# Nanobody substitutions at a mixed nonpolar and acidic site

The site on this bacterial DUF3795 domain-containing protein posed a mixed chemical problem: a binder had to cover aromatic and aliphatic side chains while finding polar partners for nearby carboxylates and exposed backbone.

Target sequence: MMEEILTRCGYRCDLCLAYRPNVEAYPSNQQTLSDGWHKYFGFRIPPEQIICDGCMANEPGLIDTACPVRPCVIERGYANCSQCPDYGCEKLVERLVVYEDIAARAGGAIPEEDRTRFIAPYENQRRLEQLRREAH

Starting nanobody: QVQLVESGGGLVQAGDSLRLSCAASGRNVYVLGMGWFRQAPGKERERVASIYSLADATDYADSVKGRFTISRDNAKRTLYLQMNTLKPEDTAVYYCAARTLRGREYWGQGTQVTVSS

Predicted structure:
Amino acid sequence: MMEEILTRCGYRCDLCLAYRPNVEAYPSNQQTLSDGWHKYFGFRIPPEQIICDGCMANEPGLIDTACPVRPCVIERGYANCSQCPDYGCEKLVERLVVYEDIAARAGGAIPEEDRTRFIAPYENQRRLEQLRREAH
Amino acid sequence: QVQLVESGGGLVQAGDSLRLSCAASGRNVYVLGMGWFRQAPGKERERVASIYSLADATDYADSVKGRFTISRDNAKRTLYLQMNTLKPEDTAVYYCAARTLRGREYWGQGTQVTVSS
């Protein structure tokens, strides 16, 4: 049983098929996620490269080599972007995933299994906004 | 707004090398991928090379594999295309493009590459 891992930009590494413990448990995740990312986000990553230590690990090997959010949040000393007075900044805004936007691009509602595997791990806008509401 | 500006094009002879640069300026937004495209007169624009923020994965059109190399320097916000062993068929206007996770696209105005035989 894996505990929740909420990242600095609001992703859930514990739910992500690319997370190293999940790949080790289910090696087919690499092909599955390569296909799912292509289907719903329009990019193709070779399956053998789909592995990530997770944003919250110490000195991790991260699949996202260009994320501007992680170093920003670390430097500012927050747990995640929900705590930042500059919330909604240019670094974060294009990293936000909203289910309704993905479903609209796909032409309608996304099957529950596909949402769970390919979308929900990255649905960060709702998570960050919920955290901000709870803080006030 | 993100602005993309290409440079490094020119007139060269077959067999020569060129290095194109694409400088990004303006808002510092997360981009999922960047790429080089080209368009020869009377032809449709075609993808030449792509690089993604995930795994630094790269992908190339078959016509340039082994000859062209895409790379980037995130600190300088600059994308590169190293073009080796150029052929007359590589003559085109080369465009830099970026695409965000949410589907927004940004395009440069292009730089001319002309390869004489």
């Amino acid at each position: 049983m894996m505990e929740e891992i909420l990242t600095r930009c609001g992703y859930r590494c514990d739910l992500c098929l690319a997370y190293r413990p999940n790949v080790e448990a289910y090696p087919s995740n690499q092909q599955t996620l390569s296909d799912g990312w292509h289907k719903y986000f329009g990019f193709r990553i070779p399956p053998e490269q789909i592995i990530c230590d997770g944003c919250m690990a110490n000195e991790p090997g991260l699949i996202d080599t260009a994320c501007p959010v992680r170093p920003c949040v670390i430097e500012r000393g927050y747990a995640n972007c929900s705590q930042c007075p500059d919330y909604g900044c240019e670094k974060l805004v294009e990293r936000l995933v909203v289910y309704e936007d993905i479903a609209a691009r796909a032409g309608g509602a996304i099957p529950e299994e596909d949402r769970t595997r390919f979308i929900a791990p990255y649905e960060n806008q709702r998570r960050l906004e919920q955290l901000r509401r709870e803080a006030h | 707004q993100v602005q993309l500006v290409e440079s490094g094009g020119g007139l060269v002879q077959a067999g020569d090398s060129l290095r194109l640069s694409c400088a990004a300026s303006g808002r510092n937004v997360y981009v999922l991928g960047m790429g080089w495209f080209r368009q020869a007169p009377g032809k449709e624009r075609e993808r030449v090379a792509s690089i993604y923020s995930l795994a630094d994965a790269t992908d190339y059109a078959d016509s340039v594999k082994g000859r062209f190399t895409i790379s980037r320097d995130n600190a300088k916000r600059t994308l590169y295309l190293q073009m080796n062993t150029l052929k007359p068929e590589d003559t085109a206007v080369y465009y830099c493009a970026a695409r965000t996770l949410r589907g927004r696209e940004y395009w440069g105005q292009g730089t001319q590459v002309t390869v004489s035989s």

All structures and outcomes were computed from predicted interfaces, and none was measured. Residues are numbered sequentially along each chain, without an antibody numbering scheme. Each candidate was made from and compared with the working design, the best so far, and its substitutions were carried forward only where stated.

## 1. N28T+D56G+R104Y

The calculation strongly disfavored N28T+D56G+R104Y. Binder N28 and D56 had hydrogen-bonded to target E90 and T65, respectively, and binder R104 had formed a salt bridge with target E94. No reliable pose emerged to show which change mattered.

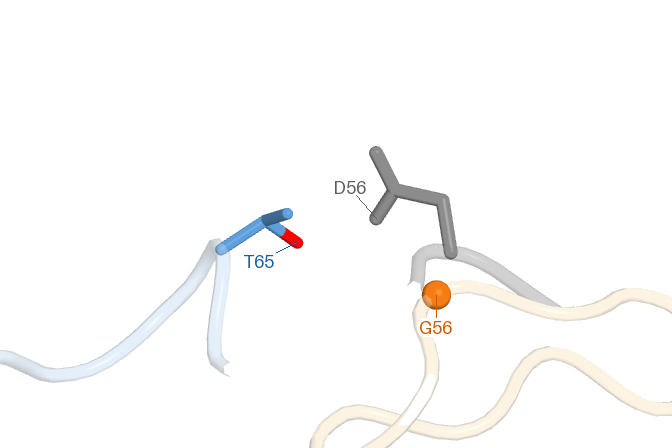
D56G overlaid on the earlier pose near target T65, with the old side chain gray, the new orange and target residues blue. Here and below, any dashes link polar atoms that lie close in one sampled model; a bond that most other predictions lack is treated as absent in the text.

## 2. A55E+D56R+G103H

A55E+D56R+G103H was also heavily disfavored, and its placement was uncertain. Binder A55 and D56 had rested against target Q49 and T65, where longer charged side chains may have fitted poorly.

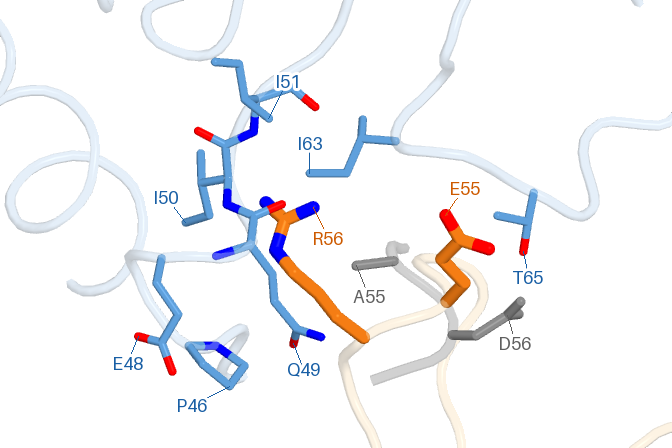
A55E+D56R overlaid on the earlier pose near target Q49, I63 and T65.

## 3. R27N+V29I+L101F

R27N+V29I+L101F was disfavored. Binder N27 gained a hydrogen bond to target E90, but the other substitutions gave up valine's packing against target E94 and leucine's against target F41 and R95. The larger nonpolar side chains only grazed the surface.

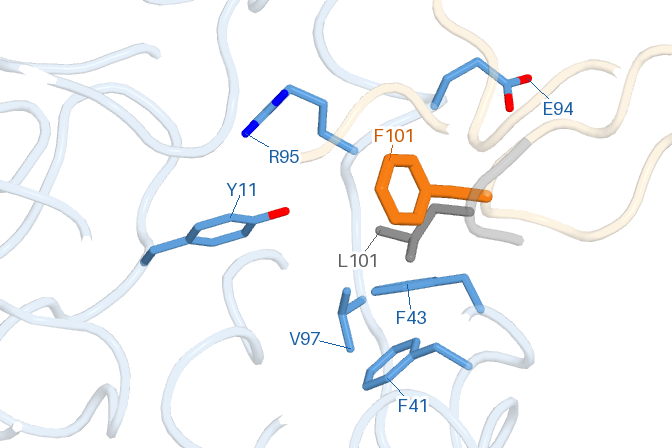
L101F with target F41, F43, E94 and R95.

## 4. A55G+D56N

The calculation disfavored A55G+D56N by a wide margin. Binder G55 kept the backbone hydrogen bond to target I63 but lost alanine's contact with target Q49, and binder N56 made no hydrogen bond to target T65. Glycine may have loosened CDR2.

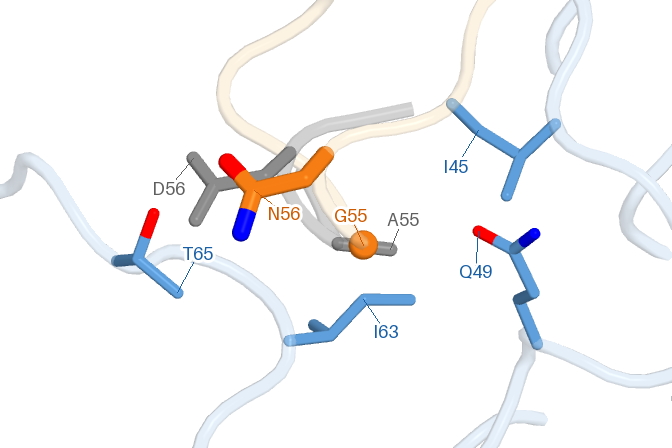
A55G+D56N with target Q49, I63 and T65.

## 5. N28T+D56S+A57P

N28T+D56S+A57P came out disfavored. Proline added contact with target P46, but binder positions 53 and 56 lost their hydrogen bonds to target T65, as did binder position 28 to target E90. The extra packing apparently did not compensate.

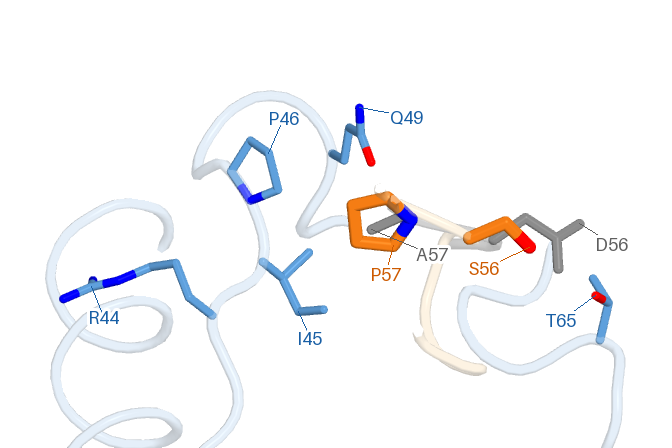
A57P+D56S with target I45, P46 and T65.

## 6. R27F+N28G

R27F+N28G was neither favored nor disfavored. Binder positions 27 and 28 lost their packing and backbone hydrogen bond with target E90, while binder V29 gained contact with it, suggesting that these CDR1 interactions were replaceable.

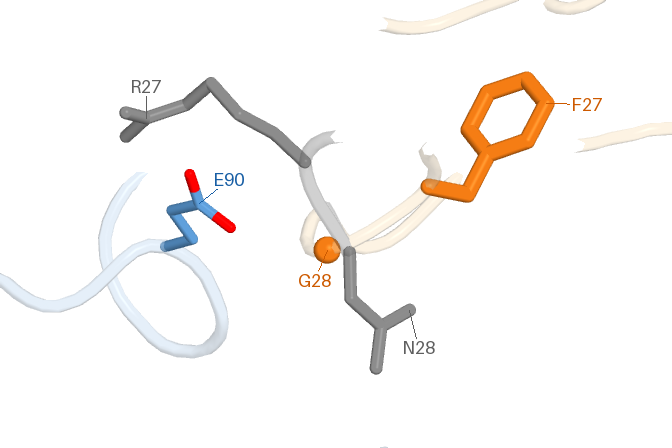
R27F+N28G beside target E90.

## 7. N28T+D56G+R104E

The calculation disfavored N28T+D56G+R104E. Binder E104 put a negative charge beside target E94 in place of a salt bridge. Binder T100 and R102 also lost contact with that glutamate, although binder R27 now paired with it. Repulsion was a plausible cause, but hydrogen bonds to target E90 and T65 disappeared too.

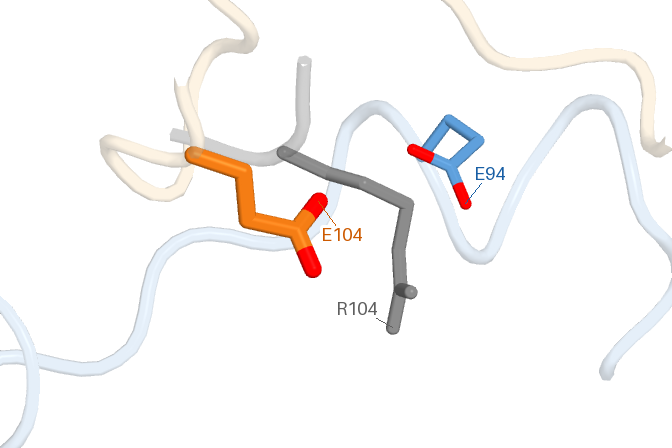
R104E beside target E94.

## 8. Y52W+R102Y+R104E

Y52W+R102Y+R104E was strongly disfavored and gave no dependable pose. Binder R102 and R104 had formed salt bridges with target D101 and E94. Removing both positive charges and adding a carboxylate probably suited this acidic surface poorly, though the tryptophan's effect was not separable.

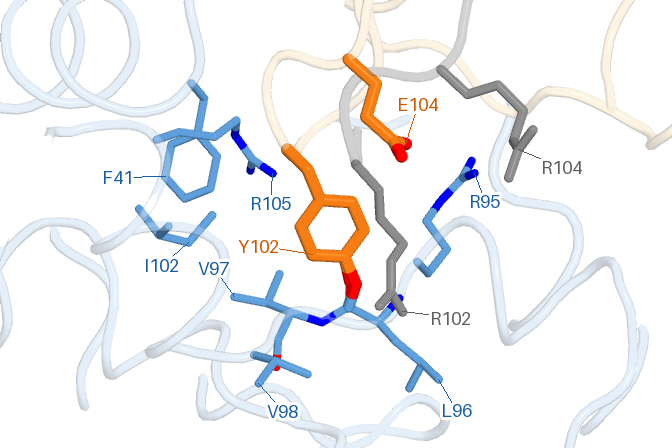
R102Y+R104E with target F41, R95, V97 and R105.

## 9. Y52W+L54M+D56N

The calculation favored Y52W+L54M+D56N, which became the working design. Binder W52 lay against target F43, flexible M54 covered target F43, I45, I63 and D64, and binder N56 preserved the hydrogen bond to target T65 without aspartate's charge. No new contact explained the gain. That asparagine could hold this bond pointed suspicion toward glycine in candidate 4.

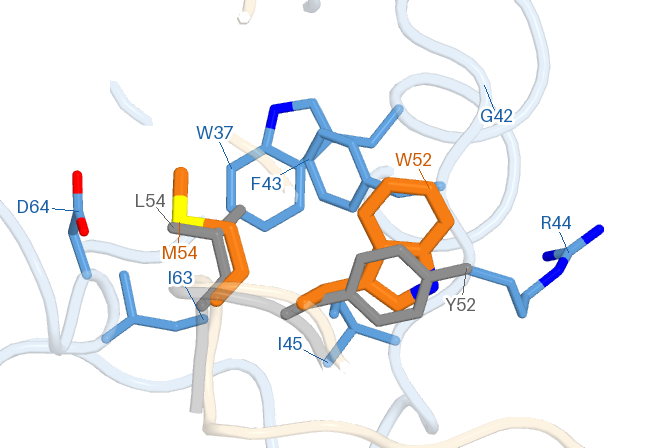
Y52W+L54M with target W37, F43, I45 and I63.

## 10. Y30F+L101E

Y30F+L101E was sharply disfavored, leaving the pose unresolved. Binder Y30 had hydrogen-bonded to target D64 while packing against target A66, C67, P68, E94 and R95. Phenylalanine lacked its hydroxyl, and glutamate brought charge where binder L101 had met target F41 and V97. Either change could have been costly.

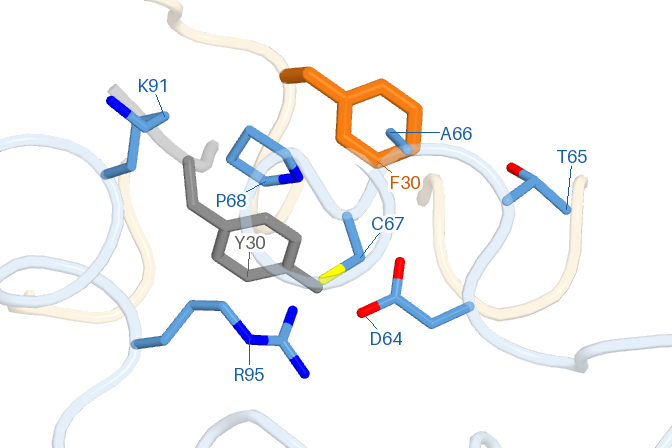
Y30F overlaid on the earlier pose near target D64, P68 and R95.

## 11. G103W+R104H

G103W+R104H was favored and carried forward. Where glycine had only brushed target R105, binder W103 packed against target F41, G42 and R105. Binder H104 replaced the salt bridge to target E94 with a hydrogen bond and packing. The added coverage plausibly outweighed the loss of binder R102's backbone hydrogen bond to target R105.

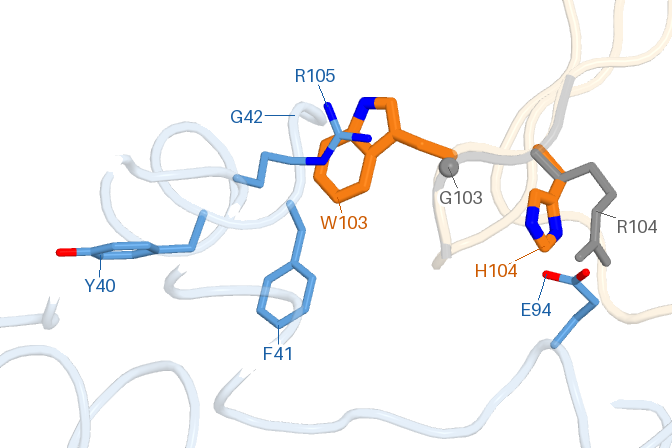
G103W+R104H with target F41, G42, E94 and R105.

## 12. V31L+R99K

V31L+R99K left the prediction essentially unchanged. Binder position 31 made no persistent target contact in either form. Binder K99 lost arginine's hydrogen bonds to the backbone of target F41 and G42, while binder W103 gained contact with target I102, so opposing effects may have cancelled.

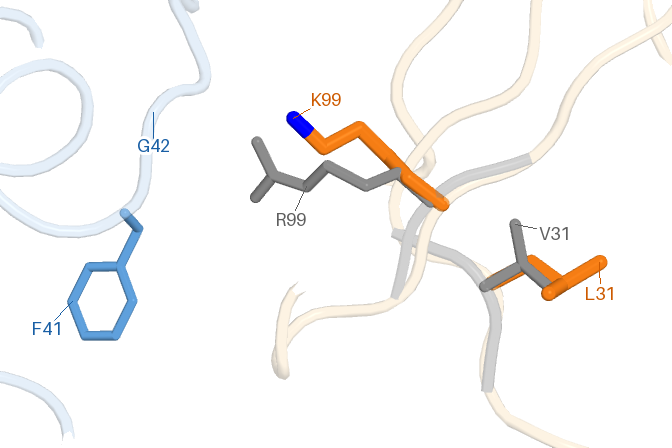
V31L+R99K with target F41 and G42.

## 13. S53Y+N56S

The calculation disfavored S53Y+N56S. Binder Y53 touched target A66 but lost serine's backbone hydrogen bonds to target T65, and binder S56 made no lasting contact. As in candidate 5, serine at binder position 56 accompanied release from target T65, so tyrosine's bulk was only one possible cause.

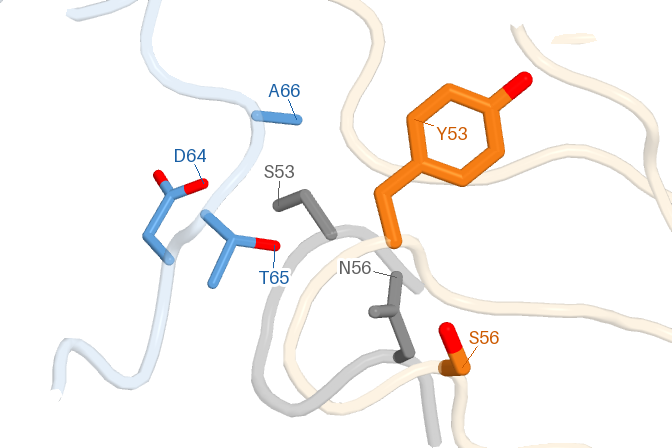
S53Y+N56S with target D64, T65 and A66.

## 14. Y30P+M54V+R99G

Y30P+M54V+R99G proved heavily disfavored and could not be placed reliably. It removed the binder's broadly packed Y30 ring, shortened the side chain facing target F43 and I45, and eliminated the arginine bonded to target F41 and G42. All three CDRs probably lost support.

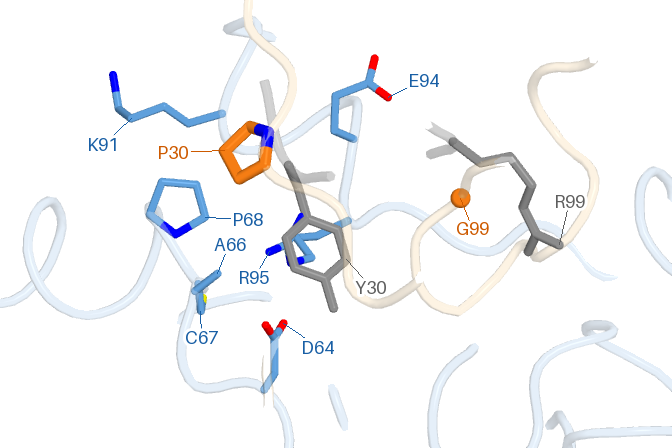
Y30P+R99G with target D64, P68 and R95.

## 15. R27Y+N28L+S53P

The calculation strongly disfavored R27Y+N28L+S53P and found no trustworthy pose. Binder S53 had paired its backbone with target T65, and proline has no amide hydrogen to donate. Because binder positions 27 and 28 had tolerated other changes in candidate 6, proline was the likelier, though unproven, cause.

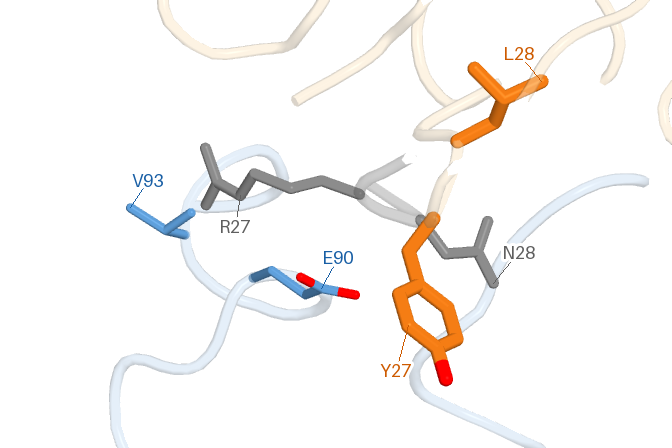
R27Y+N28L overlaid on the earlier pose near target E90 and V93.

## 16. N28T+W103G

N28T+W103G was disfavored. Binder T28 retained the backbone hydrogen bond to target E90, whereas glycine surrendered tryptophan's packing against target F41, G42 and R105. Binder R99 also lost its bond to target G42. These losses supported a role for the indole ring without isolating it.

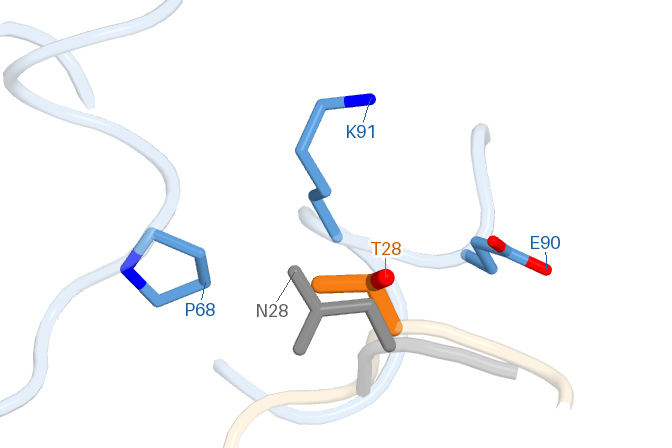
N28T with target P68, E90 and K91.

## 17. N28D+T100I

N28D+T100I was disfavored by a large margin, with no credible pose. Isoleucine lacked the hydroxyl of binder T100, which had hydrogen-bonded to target E94, and aspartate introduced negative charge at a position next to target E90. Both were plausible mismatches.

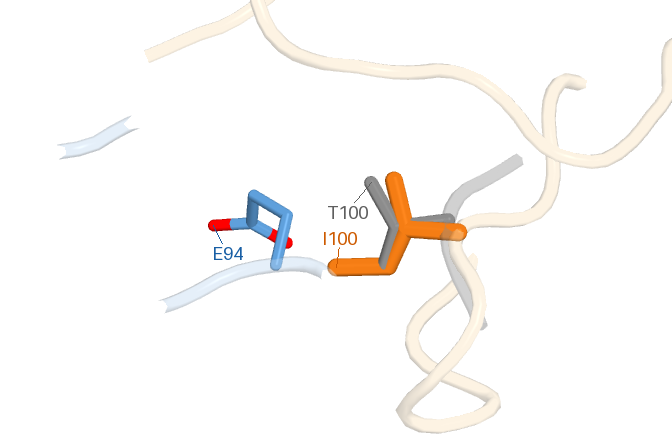
T100I beside target E94.

## 18. R27K+V31L

R27K+V31L was favored by the calculation and adopted. Binder K27 rested against target E90 as arginine had, binder L31 had no stable target contact, and binder N28 gained packing against target K91. These modest differences did not clearly explain the improvement.

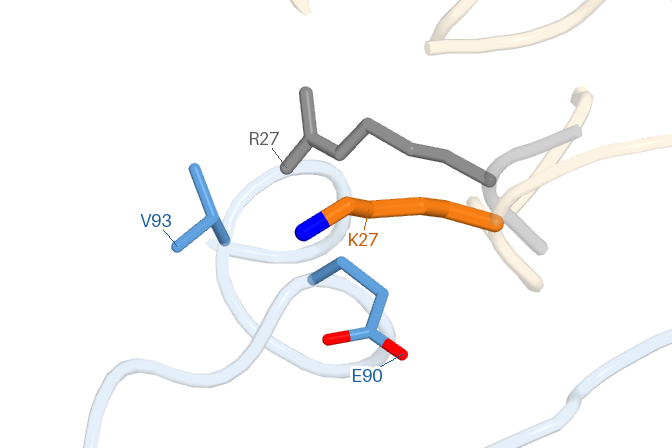
R27K with target E90 and V93.

## The resulting design and the target's preferences

Candidate 18 was the best overall. It carried R27K+V31L+Y52W+L54M+D56N+G103W+R104H, had a confidently predicted interface and was strongly favored over the starting nanobody.

Final sequence: QVQLVESGGGLVQAGDSLRLSCAASGKNVYLLGMGWFRQAPGKERERVASIWSMANATDYADSVKGRFTISRDNAKRTLYLQMNTLKPEDTAVYYCAARTLRWHEYWGQGTQVTVSS

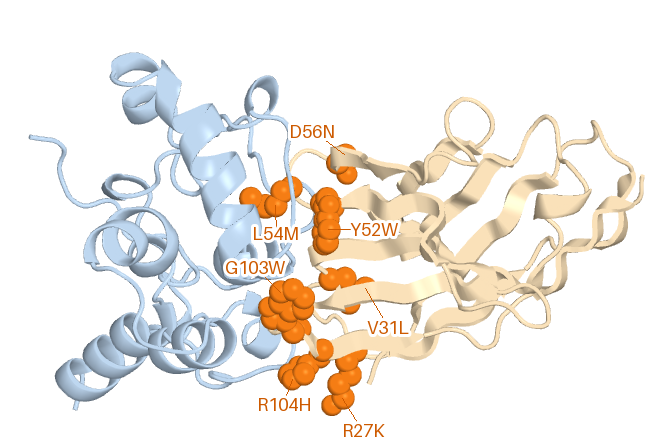
The final complex, with the target pale blue, the binder pale orange and side chains that differ from the start as orange spheres.

On the target's nonpolar surface, the predictions favored broad hydrophobic coverage. Binder L32, W52 and M54 gathered around target F43, with methionine also reaching target W37, I45 and I63, while binder L101 and W103 covered target F41. Tyrosine at binder position 30 combined extensive ring packing with a hydrogen bond to target D64.

Along target I63 to T65, the favored designs kept backbone pairing through the small binder residues S53 and A55, supported by asparagine at binder position 56. At the acidic surface, they offered hydrogen-bond donors at binder positions 100 and 104 for target E94, and arginine at binder position 102 for target D101.

Because substitutions were tested in groups, preferences at single positions remained inferences. The predictions argued against glycine or glutamate at binder position 55, proline or tyrosine at 53, glycine or serine at 56, and acidic residues at 28, 101 or 104. They favored keeping binder Y30 and extending nonpolar packing while the hydrogen bonds to target D64, T65 and E94 stayed intact.